Target, the UDP-N-acetylglucosamine transferase subunit ALG13 from Hymenoptera: MTLIKKKIFVTVGTTKFDELIKTVLSSEVLEILSSKGYNEIILQIGKTLFIPNCTPRYGFVNIEYFNLNANITKYIENTDLIISHAGAGSILDASENKKDLIVVANQSLMDNHQLELAEELYKNKHLYYCTCETLLNTIQTMNFAELKPFVNYKSKHIAKLIDKIMGFSF

Starting nanobody, numbered sequentially along the chain: DVQLVESGGGLVQPGGSLRLSCVASGFRIRSYFTGWVRQAPGKGLEWVSEIGLSGKAYYADSVKGRFAISRDNAKNTLYLQMNRLKPEDTAVYYCARGEPTKPEFTYAGQGTQVTVSS

Predicted complex (target, then binder):
Amino acid sequence: MTLIKKKIFVTVGTTKFDELIKTVLSSEVLEILSSKGYNEIILQIGKTLFIPNCTPRYGFVNIEYFNLNANITKYIENTDLIISHAGAGSILDASENKKDLIVVANQSLMDNHQLELAEELYKNKHLYYCTCETLLNTIQTMNFAELKPFVNYKSKHIAKLIDKIMGFSF
Amino acid sequence: DVQLVESGGGLVQPGGSLRLSCVASGFRIRSYFTGWVRQAPGKGLEWVSEIGLSGKAYYADSVKGRFAISRDNAKNTLYLQMNRLKPEDTAVYYCARGEPTKPEFTYAGQGTQVTVSS
Repeated sequence: MTLIKKKIFVTVGTTKFDELIKTVLSSEVLEILSSKGYNEIILQIGKTLFIPNCTPRYGFVNIEYFNLNANITKYIENTDLIISHAGAGSILDASENKKDLIVVANQSLMDNHQLELAEELYKNKHLYYCTCETLLNTIQTMNFAELKPFVNYKSKHIAKLIDKIMGFSF
Repeated sequence: DVQLVESGGGLVQPGGSLRLSCVASGFRIRSYFTGWVRQAPGKGLEWVSEIGLSGKAYYADSVKGRFAISRDNAKNTLYLQMNRLKPEDTAVYYCARGEPTKPEFTYAGQGTQVTVSS
């Protein structure tokens, strides 16, 4: 019997985060994701010269990538799991669409404001938040049924943090 | 194996200071939430402070402004600077780490005793 399989969208936005792309496409990560019912993955790899290996493997029948696209909302709407860099736009889009969301911090970057948003949402049990080093463990132990829906207008602190990141100020 | 080894406790008078250290092995502290919990005699565990993946520090209201958490990623070591100590701060202090999918701590060391008395 074949169950309906789930899809993954990976995004680094317009940034370069090759470590995330390589980590997600590793044999260990693909195998555990496949065991959890995923068999398709689409990756937005951002501004990079890296070309990922898209050969179907480890239970994945479709692996695709693109560099940049002005409209990623349809990818978010059409997948079941979002694995995203700490971009506020991607986090908000996935949350508003009530998608399972893992945020992966790029620890080589110096800007902590977007990390603060992910960290706050994680502490409030709205998403999972990790690094490339801990992504495999996060996937192994995650349970999205234990998380709470996020509605950004209900938290004044989070709304102020979002406004700060998006360039709005009071 | 995950290990956390605390040091730096001792006897100190009220108003004094101590600096606790915690050497971690088996994982990189930069990739996990880590922090300090304490247990006063006859009481349950109390969360004291933690430092997140971003390096942002968090404190319990009872220690805010008096304690400062920090880390040295190169030495894989977590610190707690404790100033203006009060008798109420007397406890065994444990260095702690969470799991990747839980904000709560699930690993702790053996602890170091801090005693604040005249």

All structures and effects on binding below were computed predictions, not measurements.

## Design 1: F33Y

F33Y moved predicted binding downward. In CDR1, the phenylalanine had rested against target E119, Y122 and Y129. Tyrosine lost the contact with Y129, and a new hydrogen bond from binder R30 to target Q107 did not compensate. The added hydroxyl may have fitted poorly among the target's rings.

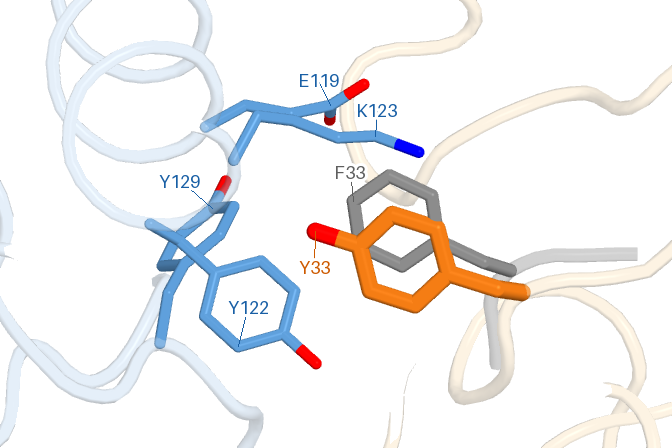
F33Y near target E119, Y122 and Y129, with the old side chain gray, the new one orange and target residues blue. Only one of the repeated predictions is pictured each time, with dashes for its possible hydrogen bonds; the text counts only contacts that most of the models share.

## Design 2: S31R

The model suggested that S31R left affinity far lower than before. This CDR1 serine had sat against target T131 and E133, hydrogen-bonding to the glutamate. Arginine offered a complementary charge but may have been too long. The complex could not be modelled reliably, so the cause remained uncertain.

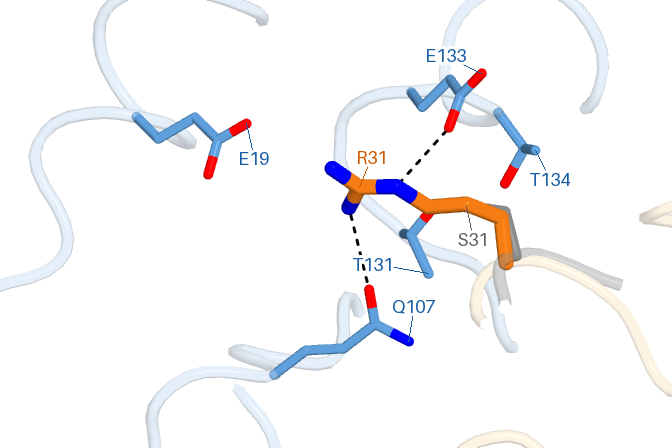
S31R near target T131, E133 and T134.

## Design 3: L53F

With L53F, predicted association seemed to hold. Either side chain at this CDR2 position covered target Y129, C130 and T131, while a backbone hydrogen bond to target E119 shifted from binder residue 54 to 53. The surface apparently accepted a larger hydrophobic group without rewarding it. The starting sequence remained the parent.

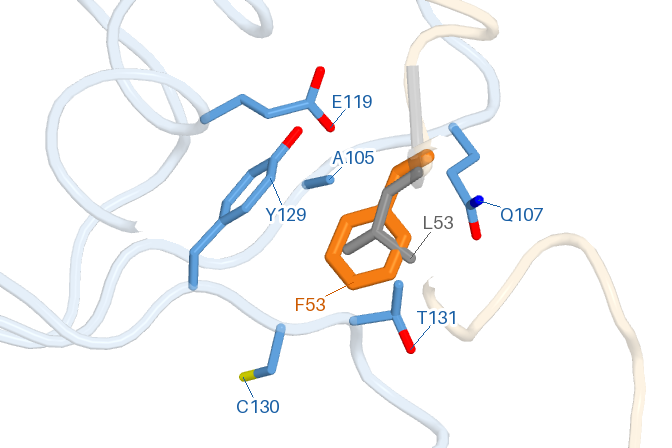
L53F near target E119, Y129, C130 and T131.

## Design 4: S54M

The outcome of S54M was a predicted gain in binding. The CDR2 serine had touched target L115 and formed hydrogen bonds with E119. Methionine gave up those bonds and lay against target Q107 and L115, suggesting that this spot suited a longer, nonpolar side chain. Binder Y58 also settled against target E119, and binder P103 against target K125. This design became the parent.

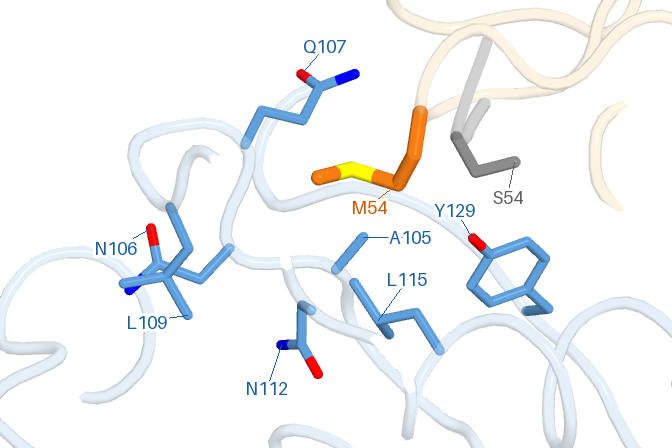
S54M near target Q107, L109 and L115.

## Design 5: P100H

For P100H, the computed direction of binding was downward. In CDR3, proline had met the target helix at T134, N137 and T138 while its backbone hydrogen-bonded to target Y122. Histidine kept the helix contacts but lost that bond, perhaps because its larger ring displaced the loop.

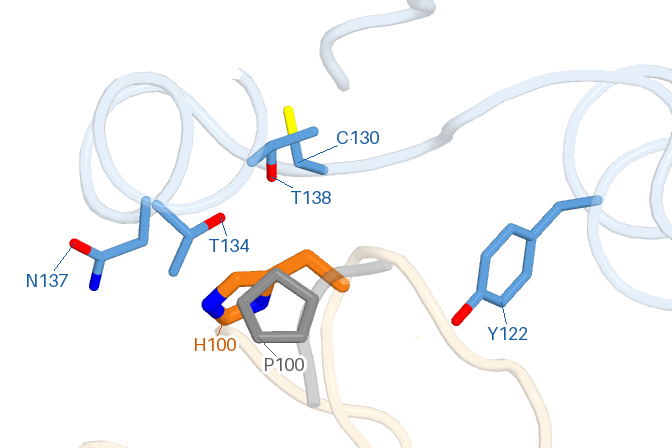
P100H near target Y122, T134, N137 and T138.

## Design 6: R30Y and L53Q

According to the model, R30Y with L53Q left affinity far below the parent's. The backbone of R30, in CDR1, had bonded to target Q107. Binder L53 had made backbone hydrogen bonds to target Q107 and E119 and covered Y129 and C130. No dependable arrangement emerged for the mutant. A polar glutamine may have suited that patch poorly, but neither mutation was tested alone.

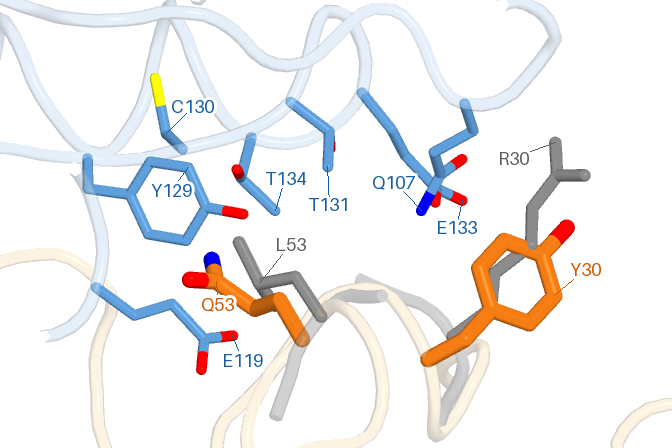
R30Y and L53Q near target Q107, E119, Y129 and C130.

## Design 7: L53T and P100Y

With L53T and P100Y, modelled association deteriorated sharply. The binder could not be placed with confidence, leaving no new contacts to interpret. Threonine offered less nonpolar surface than leucine for target Y129 and C130, and tyrosine added bulk where proline had met target T134, N137 and T138. Either could have contributed.

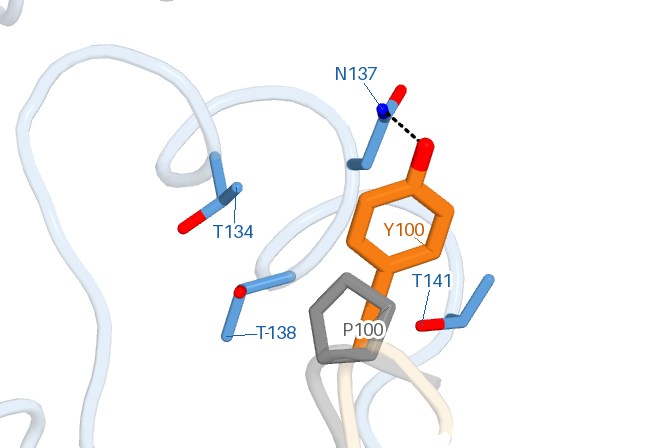
P100Y near target T134, N137, T138 and T141.

## Design 8: P103F

P103F resulted in a computed gain in binding. This CDR3 proline had reached only target Y122 and K125, whereas phenylalanine also reached Y128 and L147, plausibly burying more hydrophobic surface.

Nearby contacts shifted too. Binder E99 gained a hydrogen bond to target N137, binder L53 touched target T131, and binder P100 traded target N137 for C130. Hydrogen bonds from binder S31 to target T131 and from the binder K102 backbone to target Y122 disappeared. The new parent carried S54M and P103F.

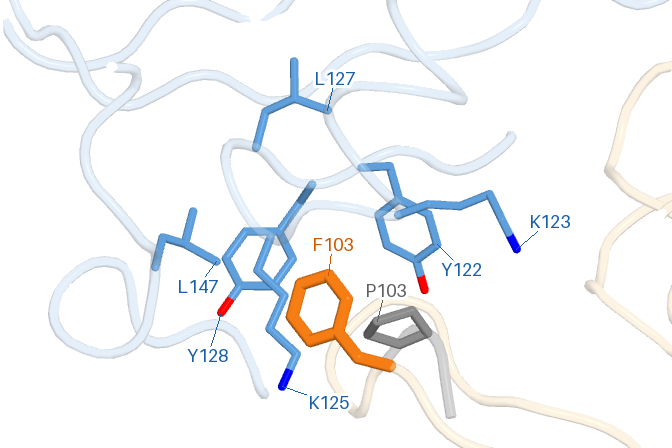
P103F near target Y122, K125, Y128 and L147.

## Design 9: S31D and P100N

S31D with P100N moved predicted binding in neither direction. Aspartate hydrogen-bonded to target T131 instead of E133, whose like charge now lay close by. Asparagine kept proline's contacts with target Y122 and C130 and formed hydrogen bonds to T134 and T138. Binder L53 lost its contact with target T131, and binder E99 its bond to target N137. Gains and losses may have cancelled, and neither mutation was kept.

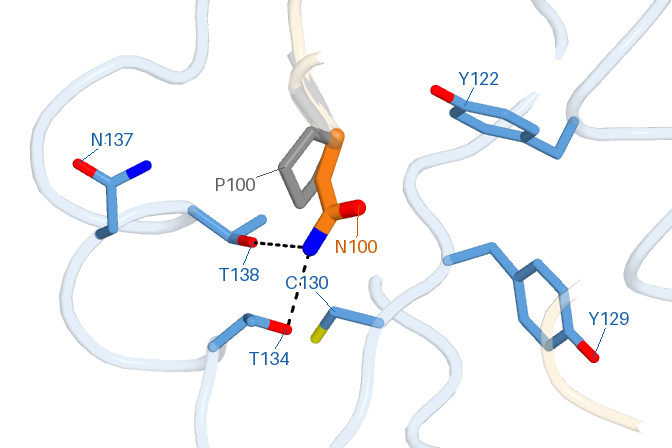
P100N near target Y122, C130, T134 and T138.

## Design 10: F103D

The model indicated that F103D left affinity lower than before. Aspartate formed a salt bridge with target K125 but surrendered the ring's packing against target Y122, K125, Y128 and L147. A charge pair was apparently worth less here than broad nonpolar contact.

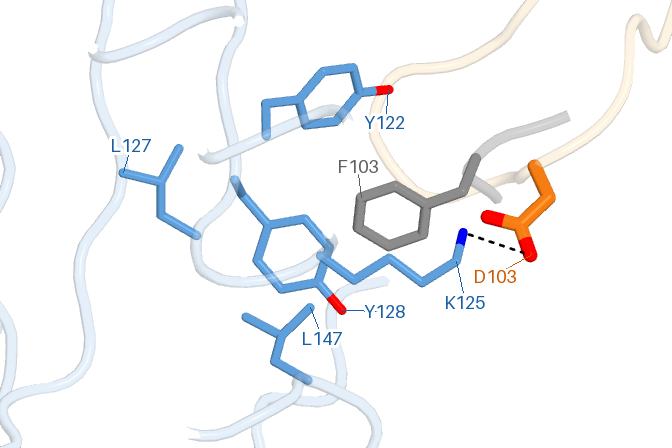
F103D near target Y122, K125, Y128 and L147.

## Design 11: F33Y and P100N

With F33Y and P100N, predicted association weakened greatly. Tyrosine again lost target Y129, although it now hydrogen-bonded to E119. Asparagine bonded to target T134 but lacked proline's contact with T138. Binder S31 gained a bond to target T131 and stopped packing against E133, while binder L53 and E99 suffered the same losses as in design 9. F33Y had been unfavorable alone and probably contributed, though its share was unclear.

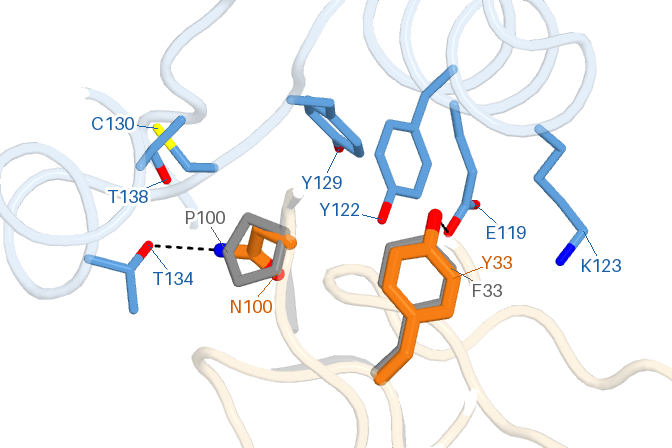
F33Y and P100N near target E119, Y122, Y129 and T134.

## Design 12: Y32H

The outcome of Y32H was no real change in predicted binding. Both rings leaned on target T134 from CDR1, suggesting that this contact did not specifically require tyrosine. The parent was retained.

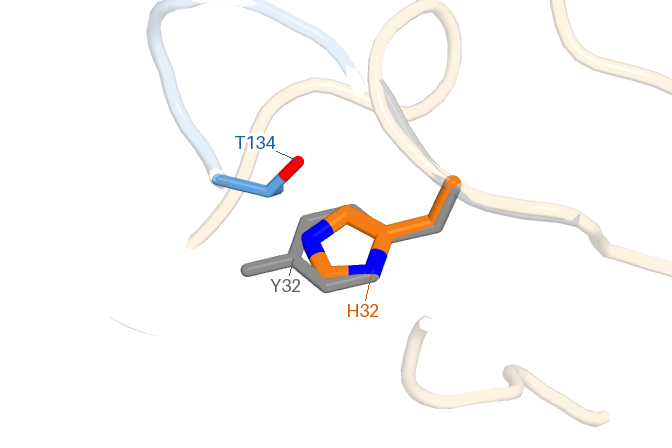
Y32H beside target T134.

## Design 13: Y58F

Y58F sent computed binding downward. Just past CDR2, tyrosine had lain against target E119 and K123 and hydrogen-bonded to the glutamate. Phenylalanine kept only the lysine contact. Since the side chains differ by just a hydroxyl, that group probably secured the ring to this target helix.

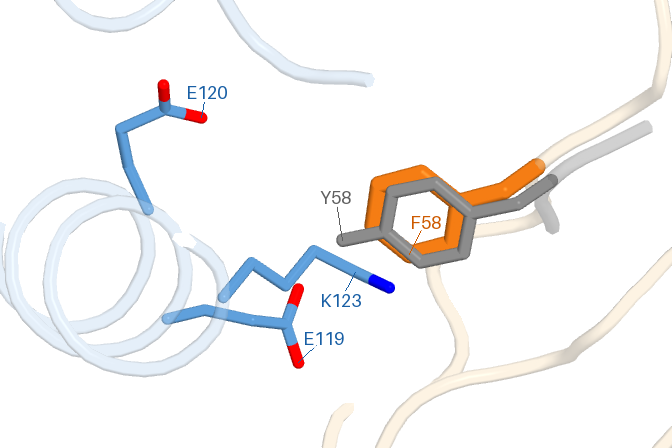
Y58F near target E119, E120 and K123.

## Design 14: S31K and G52H

The model put affinity with S31K and G52H far lower than before. Lysine still touched target T131 and E133 but lost serine's hydrogen bond. In CDR2, glycine had only grazed target E119, whereas histidine pressed against E119 and K123. Binder F33 and the L53 backbone lost their contacts with target E119, and the salt bridge from binder E50 to target K123 broke. Crowding by histidine was a plausible cause, but it was not isolated.

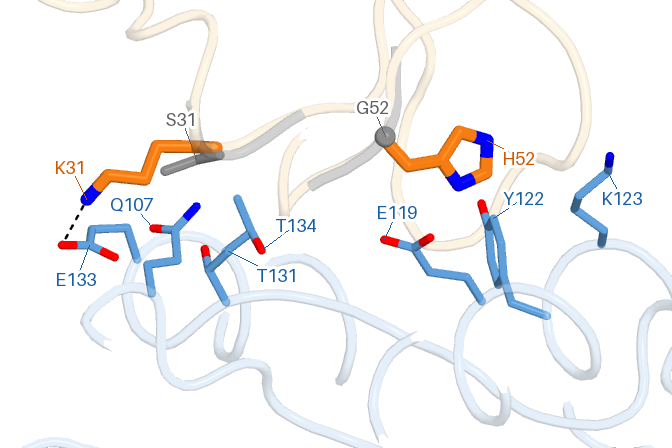
S31K and G52H near target E119, K123, T131 and E133.

## Design 15: E99I

With E99I, modelled association appeared steady. The CDR3 glutamate had hydrogen-bonded to target N137 and, through its backbone, to Y122, while isoleucine scarcely reached either. Binder P100 gained contact with target T134, and binder K102 recovered its backbone bond to target Y122, perhaps offsetting the loss. The mutation was not carried forward.

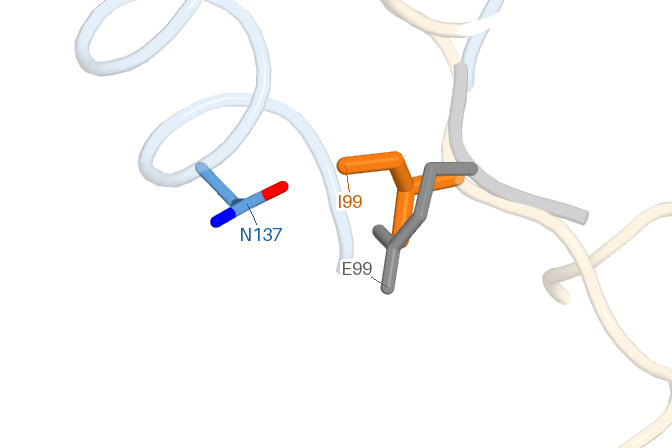
E99I beside target N137.

## Design 16: S31T and F33N

S31T with F33N produced a predicted loss of binding. Threonine still touched target E133 but lost the hydrogen bond to it and the contact with T131. Asparagine only brushed target E119 and Y122, leaving Y129 behind. Binder R30 gained packing against target Q107, and binder K102 a backbone bond to target Y122. The missing ring may have mattered most, although both mutations removed contacts.

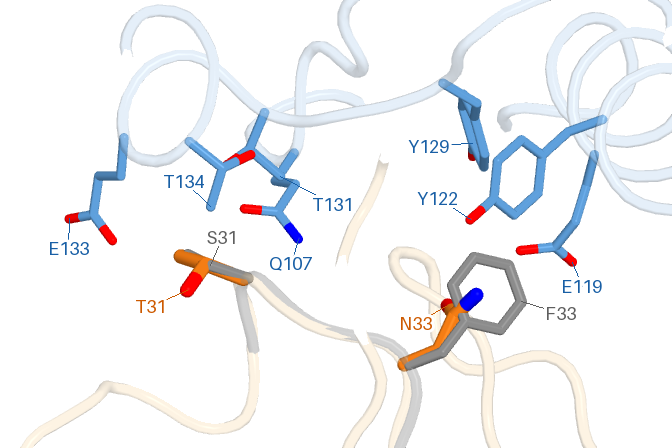
S31T and F33N near target E119, Y122, Y129, T131 and E133.

## Design 17: R30Q and S31N

For R30Q with S31N, the predicted direction of binding was upward. Glutamine preserved arginine's backbone hydrogen bond to target Q107. Asparagine kept serine's packing and its bond to target E133, and added a hydrogen bond to T131. Its amide, which can both donate and accept, offered a likely explanation, but R30Q may also have helped. Both mutations were kept.

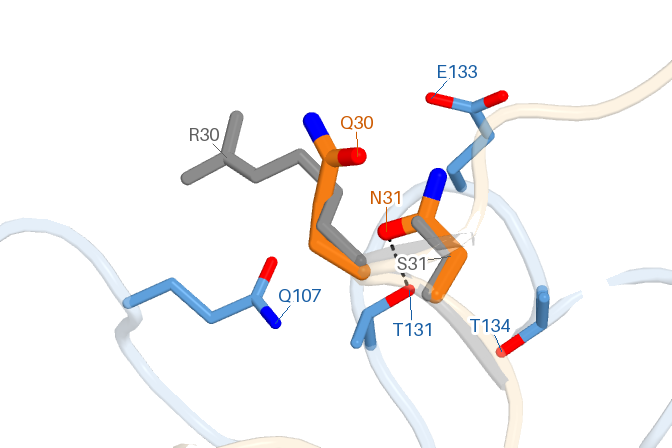
R30Q and S31N near target Q107, T131 and E133.

## What the predictions favored

Design 17 was the best overall. It carried R30Q, S31N, S54M and P103F, had a confidently modelled interface, and was predicted to bind far better than the starting nanobody.

Final sequence: DVQLVESGGGLVQPGGSLRLSCVASGFRIQNYFTGWVRQAPGKGLEWVSEIGLMGKAYYADSVKGRFAISRDNAKNTLYLQMNRLKPEDTAVYYCARGEPTKFEFTYAGQGTQVTVSS

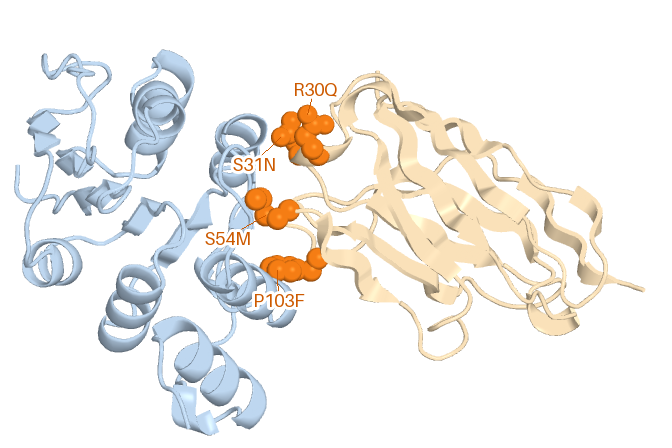
The whole final complex, with the target pale blue, the binder pale orange and the mutated side chains as orange spheres.

The predictions favored broad nonpolar contact: phenylalanine at binder position 103 against target Y122, K125, Y128 and L147, methionine at 54 against target Q107 and L115, and phenylalanine at 33 against target E119, Y122 and Y129. Leucine or phenylalanine served at binder position 53. Binder T101, against target Y128, T138, T141 and M142, also carried the interface but was never varied.

The favored polar contacts were specific: the hydroxyl of binder Y58 on target E119, and a compact hydrogen-bonding residue at binder position 31, best as asparagine alongside Q30, facing target T131 and E133. Salt bridges from binder R28 and E50 to target E133 and K123, respectively, were present but untested. Binder positions 32 and 99 tolerated the substitutions tried.

The predictions argued against long, positive side chains at binder position 31, large rings at 100, added polarity at 33, and trading the ring at 103 for a negative charge. On the weaker evidence of paired mutations, they also disfavored bulk at 52 and polar side chains at 53.